# Side-chain swaps in a minibinder for 4-hydroxybenzoyl-CoA thioesterase

A tyrosine on a helix, next to an accessible β-strand, marked the site on the target, 4-hydroxybenzoyl-CoA thioesterase from Alphaproteobacteria. All structures and binding effects described here were predicted, not measured.

Target sequence: MLEYSVSFGDCDPAGIVFYPRTYAWFDRAFHDWLRNFGGHGKICQTLGAVGIGLLEAKAQFRRPMRDGDRLRIALSIEEWGRKTLRLGYEITVAGEVAAVGGELRGLFTPAGDAIVASDIEVLRKLLGEDG

Starting 87-residue minibinder: MRYRLRITAREEEDEPGVFTQTRRIFYLDGDGRITPAPPEPPSDIPTLNPDGTVTQEMDVDSPDSVFDDPAVIEFVRTAARILRAAR

In silico complex, binder last:
């Protein structure tokens, strides 16, 4: 769970959050969660990966978020695929859902002069965590 | 290195005022390779698709620039206008 206070710099002139900001907040929540396991850099070093990279990000905007709102951002694991991890996100303001989102991520690994998505199982085992 | 960002926006049919935006910047092919874009030139024009979504593609210099890129922010405004006009 990540908490964040919206500032005017997150907003359009009417004081409503620019929708693209939510993707940065999902990414921040993801990396904050990884801190429990040593952080993205350490995890990638351990696994021989260049990154737990983003293949797709999705956000659904249900209510406007405004300057001064205090956000709670919840992360959940929706699915461990073969080569992918699917994450879910929920942003609440005062107990009400303002946005929901998701990410599809892969374990990006060098293969010669290319990058490939390696099997996600090594990441799942390292994190050891479903809930 | 150049990355081809693809953004698609829609308004939910059953929930007016509720918008969904999907972004892709890294692409997984059938051989398991991660690529930053197909080789096609960028399209800088937001396009209303037959399924009622609006898509724009653009080249960016970094995957991190997608959070604050002025072109991405302008897409949000333009797509909202196109989606309202189309309903």
């Amino acid at each position: 769970m990540l908490e964040y206070s919206v500032s005017f710099g997150d907003c359009d002139p009417a004081g409503i959050v620019f929708y693209p900001r939510t993707y940065a907040w999902f990414d921040r929540a993801f990396h904050d969660w990884l801190r429990n396991f040593g952080g993205h850099g350490k995890i990638c070093q351990t696994l021989g990966a260049v990154g737990i990279g983003l293949l797709e990000a999705k956000a659904q905007f249900r209510r406007p978020m405004r300057d001064g709102d205090r956000l709670r951002i919840a992360l959940s694991i929706e699915e461990w695929g073969r080569k992918t991890l699917r994450l879910g996100y929920e942003i609440t303001v005062a107990g009400e859902v303002a946005a929901v989102g998701g990410e599809l991520r892969g374990l990006f690994t060098p293969a010669g002069d290319a990058i490939v998505a390696s099997d996600i199982e090594v990441l799942r085992k390292l994190l050891g965590e479903d809930g | 290195m150049r990355y081809r960002l693809r953004i698609t926006a829609r308004e939910e049919e059953d929930e007016p005022g509720v918008f969904t935006q999907t972004r892709r910047i890294f692409y997984l092919d059938g051989d398991g390779r991660i690529t930053p874009a197909p080789p096609e030139p960028p399209s800088d024009i937001p396009t209303l698709n037959p399924d009622g979504t609006v898509t724009q593609e653009m080249d960016v210099d970094s995957p991190d620039s997608v959070f604050d890129d002025p072109a991405v922010i302008e897409f949000v405004r333009t797509a909202a206008r196109i989606l309202r006009a189309a309903r």

The starting design, the first lead, paired its second strand with the target's strand and reached target Tyr23. Each candidate was made from the current lead and compared with it. Residues belong to the binder unless marked as the target's.

## p.Val18Asp, p.Phe19Met and p.Gln21Asp

In the second strand, Val18 touched target Gln60 and Arg62, Phe19 paired its backbone with target Phe61, and Gln21 hydrogen-bonded to target Tyr23 and Ala59. These swaps were a large predicted loss for binding. No reliable pose emerged, perhaps because aspartate suits strands poorly and is too short to replace glutamine.

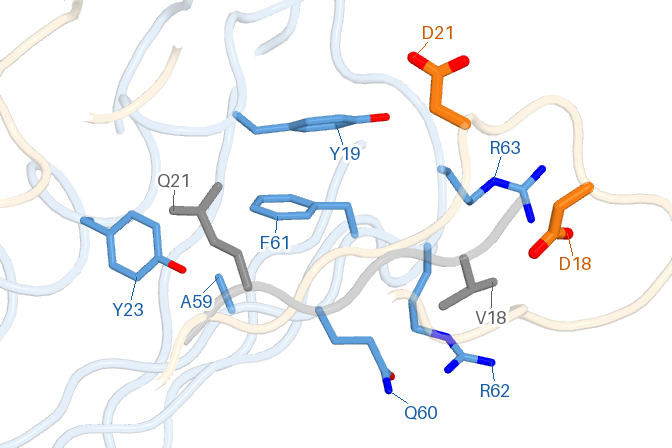
p.Gln21Asp and p.Val18Asp overlaid on the earlier pose near target Tyr23, Gln60 and Arg62, with old side chains gray, new ones orange and target residues blue. The close-ups each come from a single predicted structure, whose polar contacts are dashed; only those that persist from model to model count as bonds in the text.

## p.Val18Leu, p.Arg23Glu and p.Val76Leu

Val18 lay against target Gln60 and Arg62, Arg23 against target Pro20 and Tyr23, and helical Val76 against target Tyr19 and Pro20. Carrying these swaps, the binder formed a far weaker predicted interaction than the current lead. Its placement was uncertain, but a carboxylate beside those rings was one plausible cost.

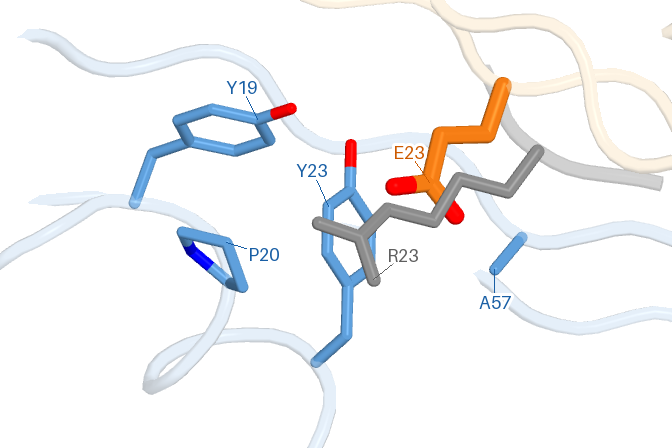
p.Arg23Glu beside target Pro20 and Tyr23.

## p.Asp64Ser

Asp64, in a loop, had no persistent target contact. The computed verdict on this swap was strongly favorable, and the candidate became the current lead. Ser64 made no persistent contact either, but Ile25 paired with target Leu55 and Tyr27 hydrogen-bonded to the target Leu54 backbone. Phe26 left target Leu54 and Phe108, and Gly32 released target Ala117. The benefit may have come indirectly, through longer strand pairing.

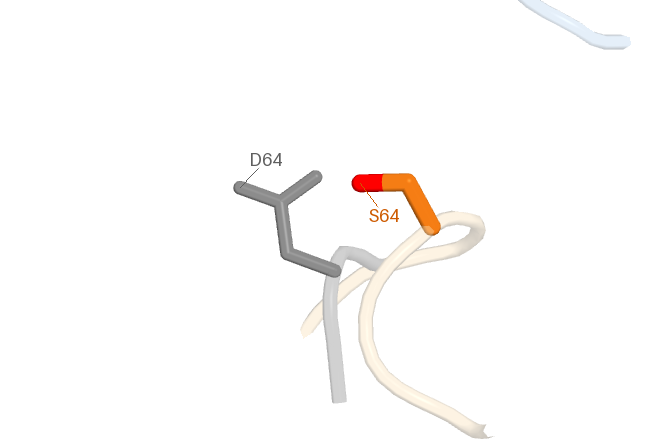
p.Asp64Ser, with no target residue close enough to show.

## p.Tyr27Glu

Besides its hydrogen bond, Tyr27 rested on target Leu54 and Phe108. With this swap, the binder was predicted to grip the target far worse. Glu27 found no lasting partner and the pose shifted, suggesting that a charged side chain could not replace the ring on this hydrophobic patch.

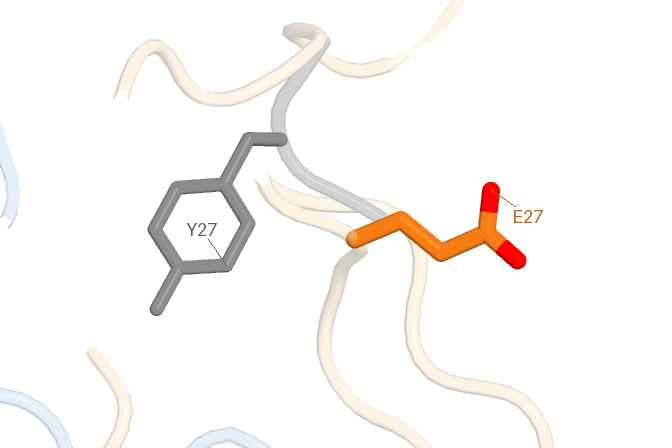
p.Tyr27Glu, with the old binder overlaid on the new pose and no target residue in range.

## p.Thr22Val and p.Arg33Val

Thr22 grazed target Tyr23 and Glu56 through Lys58, while loop residue Arg33 touched target Val116 and paired with target Ala117. These swaps yielded a looser binder in the model. Val22 settled against target Glu56 and Lys58. Val33 kept the packing but lost the backbone bond, a possible cause.

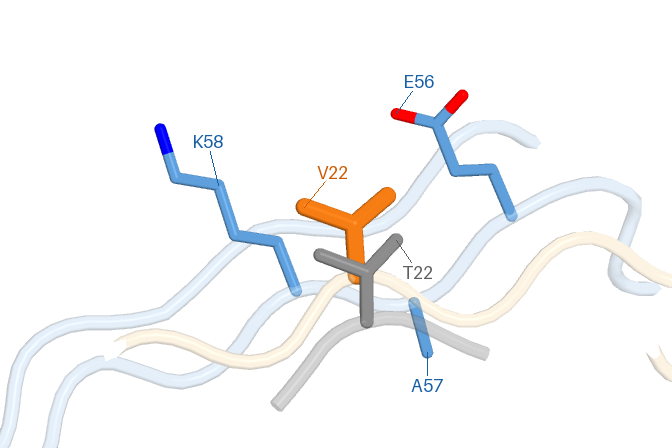
p.Thr22Val beside target Glu56, Ala57 and Lys58.

## p.Glu12Pro, p.Arg23Gln and p.Ile25Thr

Glu12, in the first strand, brushed target Gln60. Arg23 touched target Tyr23 and paired with target Ala57, and Ile25 covered target Leu54 and Leu55. The modelled complex appeared far less stable than the current lead's. It had no dependable pose; proline may have disrupted the strand, and threonine offered the leucines less hydrophobic surface.

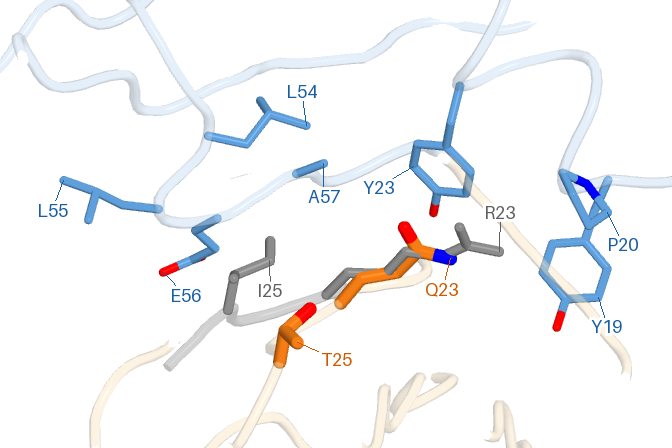
p.Arg23Gln and p.Ile25Thr near target Tyr23, Leu54, Leu55 and Ala57.

## p.Glu15Gln and p.Gly17Val

Glu15 formed a salt bridge with target Arg62, and Gly17 skimmed target Phe61. The pair was a large computed loss for binding. The binder could not be placed reliably. Charge was removed, and valine may have strained the turn between the strands.

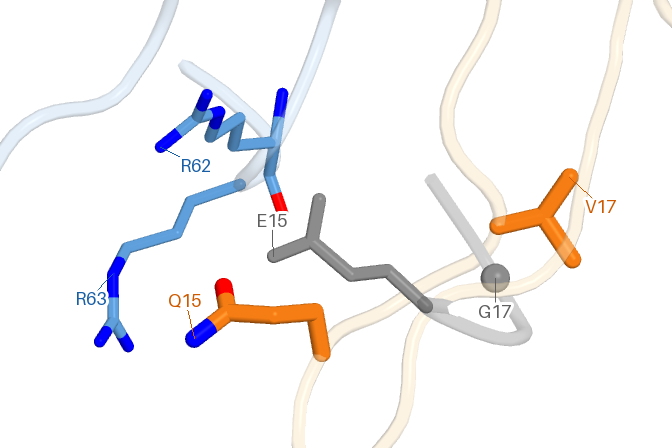
p.Gly17Val and p.Glu15Gln near target Arg62 and Arg63.

## p.Thr35Val

Loop residue Thr35 lightly touched target Leu55. Carrying this swap, the binder formed a much weaker predicted interaction. Val35 made no lasting contact, Ile34 left target Val116, and Gly32 regained target Ala117. The loop seemed to rearrange, though the contacts did not explain so large an effect.

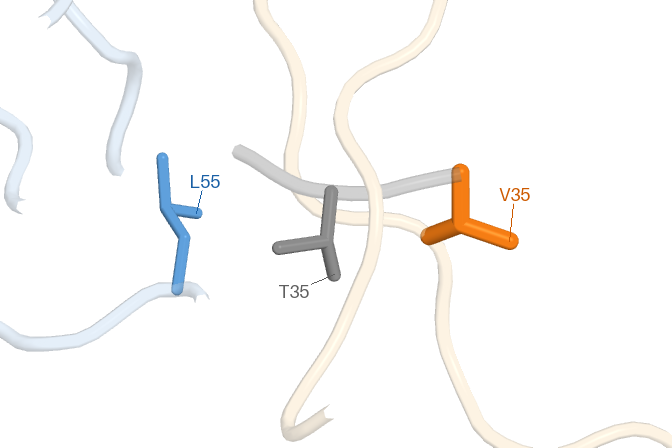
p.Thr35Val beside target Leu55.

## p.Phe19Trp and p.Pro39Ala

Phe19 met target Phe61 through its backbone, while Pro39 lay in a loop without regular target contact. The predicted verdict was unfavorable. Trp19 kept the backbone bond, but the pose shifted and Glu15 lost target Arg62. Either the bulkier ring or a looser loop could have been responsible.

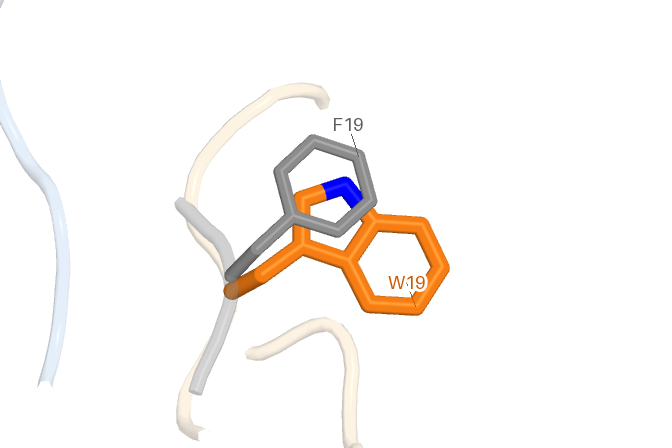
p.Phe19Trp, with no target residue near enough to draw.

## p.Val18Glu, p.Phe19Trp and p.Gln21Tyr

Val18 touched target Gln60 and Arg62, Phe19 paired with target Phe61, and Gln21 bonded to target Tyr23 and Ala59. With these swaps, the modelled binder gripped far worse. In a shifted pose, Glu18 took over the salt bridge to target Arg62 and Tyr21 touched target Phe61. However, positions 19 and 21 lost their hydrogen bonds, which probably outweighed those gains.

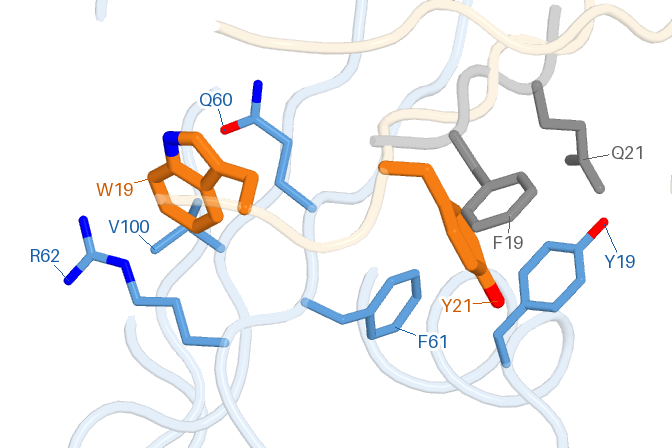
p.Gln21Tyr and p.Phe19Trp near target Phe61 and Arg62, with the old binder overlaid on the new pose.

## p.Arg24Ala and p.Ile25Arg

Arg24 grazed target Leu55 and Glu56, and Ile25 both packed and paired with target Leu55. These swaps yielded a far looser predicted binder. No trustworthy pose remained, possibly because arginine brought charge to a leucine surface.

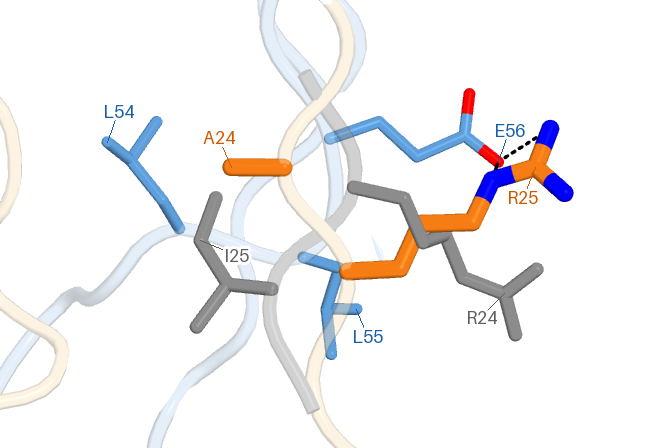
p.Ile25Arg and p.Arg24Ala beside target Leu54, Leu55 and Glu56.

## p.Gln21Met, p.Arg24Phe and p.Ile25Val

Gln21 hydrogen-bonded to target Tyr23, Arg24 brushed target Glu56, and Ile25 lay on target Leu54 and Leu55. The computed complex appeared much less stable. Its geometry was unresolved, but methionine lacks glutamine's hydrogen-bonding amide, and valine may have covered the leucines less fully.

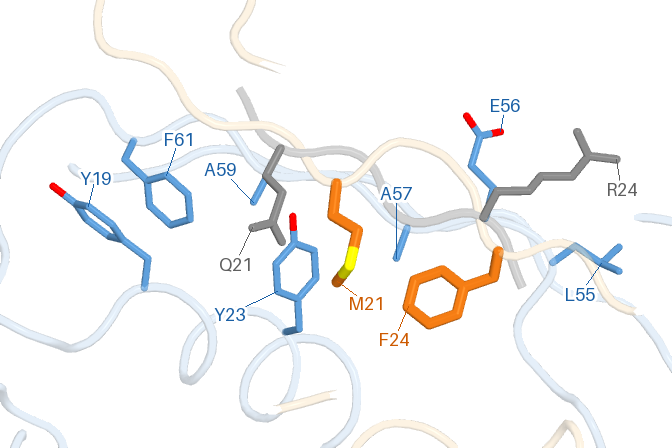
p.Gln21Met and p.Arg24Phe near target Tyr23, Glu56 and Phe61.

## p.Thr22Val, p.Arg23Val and p.Ala80Thr

Thr22 made only glancing contacts, Arg23 engaged target Tyr23 and Ala57, and helical Ala80 had no stable partner. The set was a predicted gain for binding and became the current lead. Val22 packed against target Glu56 and Lys58, Val23 kept arginine's contacts, and Thr80 made no stable contact. Val66 reached target Tyr23 and Phe67 reached target Asp27. The β-branched valines may have steadied the strand, although no swap was isolated.

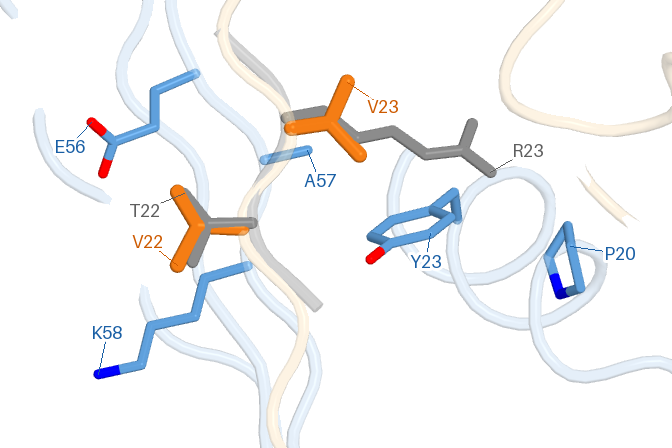
p.Arg23Val and p.Thr22Val beside target Tyr23, Glu56, Ala57 and Lys58.

## p.Glu12Arg and p.Glu15Gln

Glu12 brushed target Gln60, and Glu15 bridged to target Arg62. Carrying these swaps, the binder formed a weaker modelled interaction than the current lead. Arg12 hydrogen-bonded to target Gln60 but approached target Arg62, while Gln15 lost contact and Thr20 lost its bond to target Gln60. Trading attraction for repulsion probably hurt.

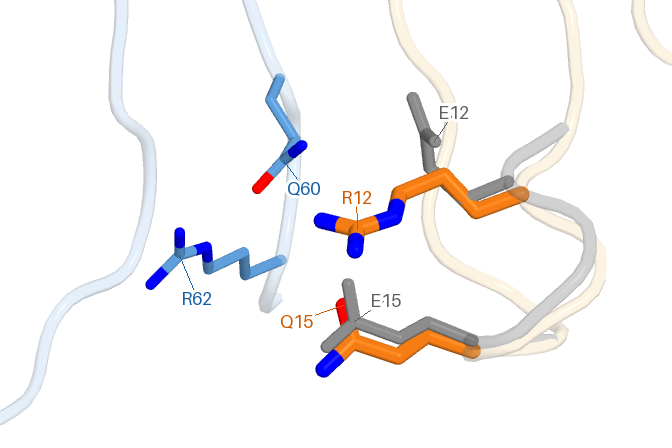
p.Glu12Arg and p.Glu15Gln near target Gln60 and Arg62.

## p.Thr35Asp, p.Asp68Asn and p.Arg81Glu

Thr35 skimmed target Leu55, loop residue Asp68 skimmed target Arg21, and helical Arg81 had no regular contact. The computed verdict was strongly unfavorable. Asp35 and Glu81 found no lasting partners, and Asn68 grazed target Ala24 and Asp27. Phe67 moved from those residues to target Ala57, and Val66 left target Tyr23. Disturbed loop packing was a possible cause.

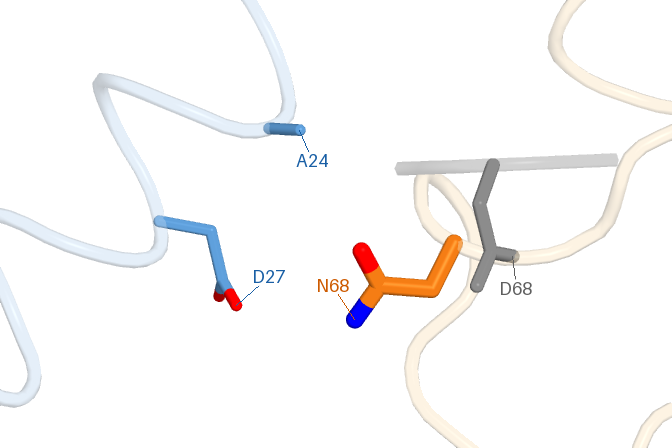
p.Asp68Asn near target Ala24 and Asp27, with the old binder overlaid on the new pose.

## p.Thr8Val and p.Thr55Ser

Neither Thr8, in the first strand, nor Thr55, in the fourth, touched the target consistently. With these swaps, the binder was predicted to grip better, and it became the current lead. The new residues also lacked consistent contacts. Asp14 gained a hydrogen bond to target Gln60 and Gln21 engaged target Tyr23 more closely, while Glu15 lost its salt bridge. Any effect was presumably indirect.

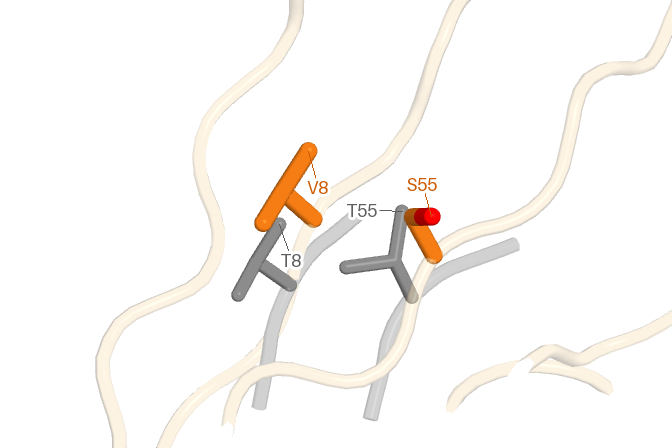
p.Thr8Val and p.Thr55Ser, with the old binder overlaid on the new pose and no target residue in range.

## The final design

The best design carried p.Thr8Val, p.Thr22Val, p.Arg23Val, p.Thr55Ser, p.Asp64Ser and p.Ala80Thr. It was predicted to bind far better than the start, with a confidently modelled interface.

Final sequence: MRYRLRIVAREEEDEPGVFTQVVRIFYLDGDGRITPAPPEPPSDIPTLNPDGTVSQEMDVDSPSSVFDDPAVIEFVRTATRILRAAR

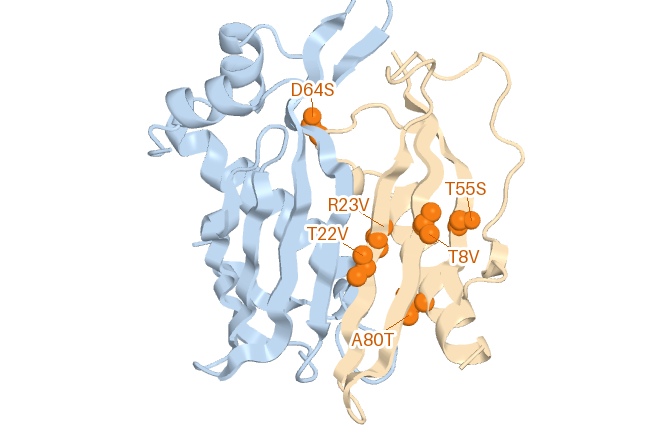
The final complex, with the target pale blue, the binder pale orange and changed side chains as orange spheres.

## What the target wanted

The predictions favored a continuous strand, with binder positions 19, 21, 23 and 25 paired to target Phe61, Ala59, Ala57 and Leu55. Target Tyr23 suited a hydrogen-bonding glutamine at 21, surrounded by hydrophobic Val23, Phe67 and Val76. The patch formed by target Leu54, Leu55 and Phe108 suited isoleucine at 25 and tyrosine at 27, with Ile34 extending the packing to target Ile115. Small, neutral Ser64 was preferred to aspartate and ultimately hydrogen-bonded to target His31, His40 and Arg105.

The predictions disfavored glutamate at 27 and even a conservative valine at 35. Evidence from combined swaps, which was less direct, also argued against replacing Gln21 or Ile25, putting polar glutamate or glutamine at 23, and placing positive charge near target Arg62.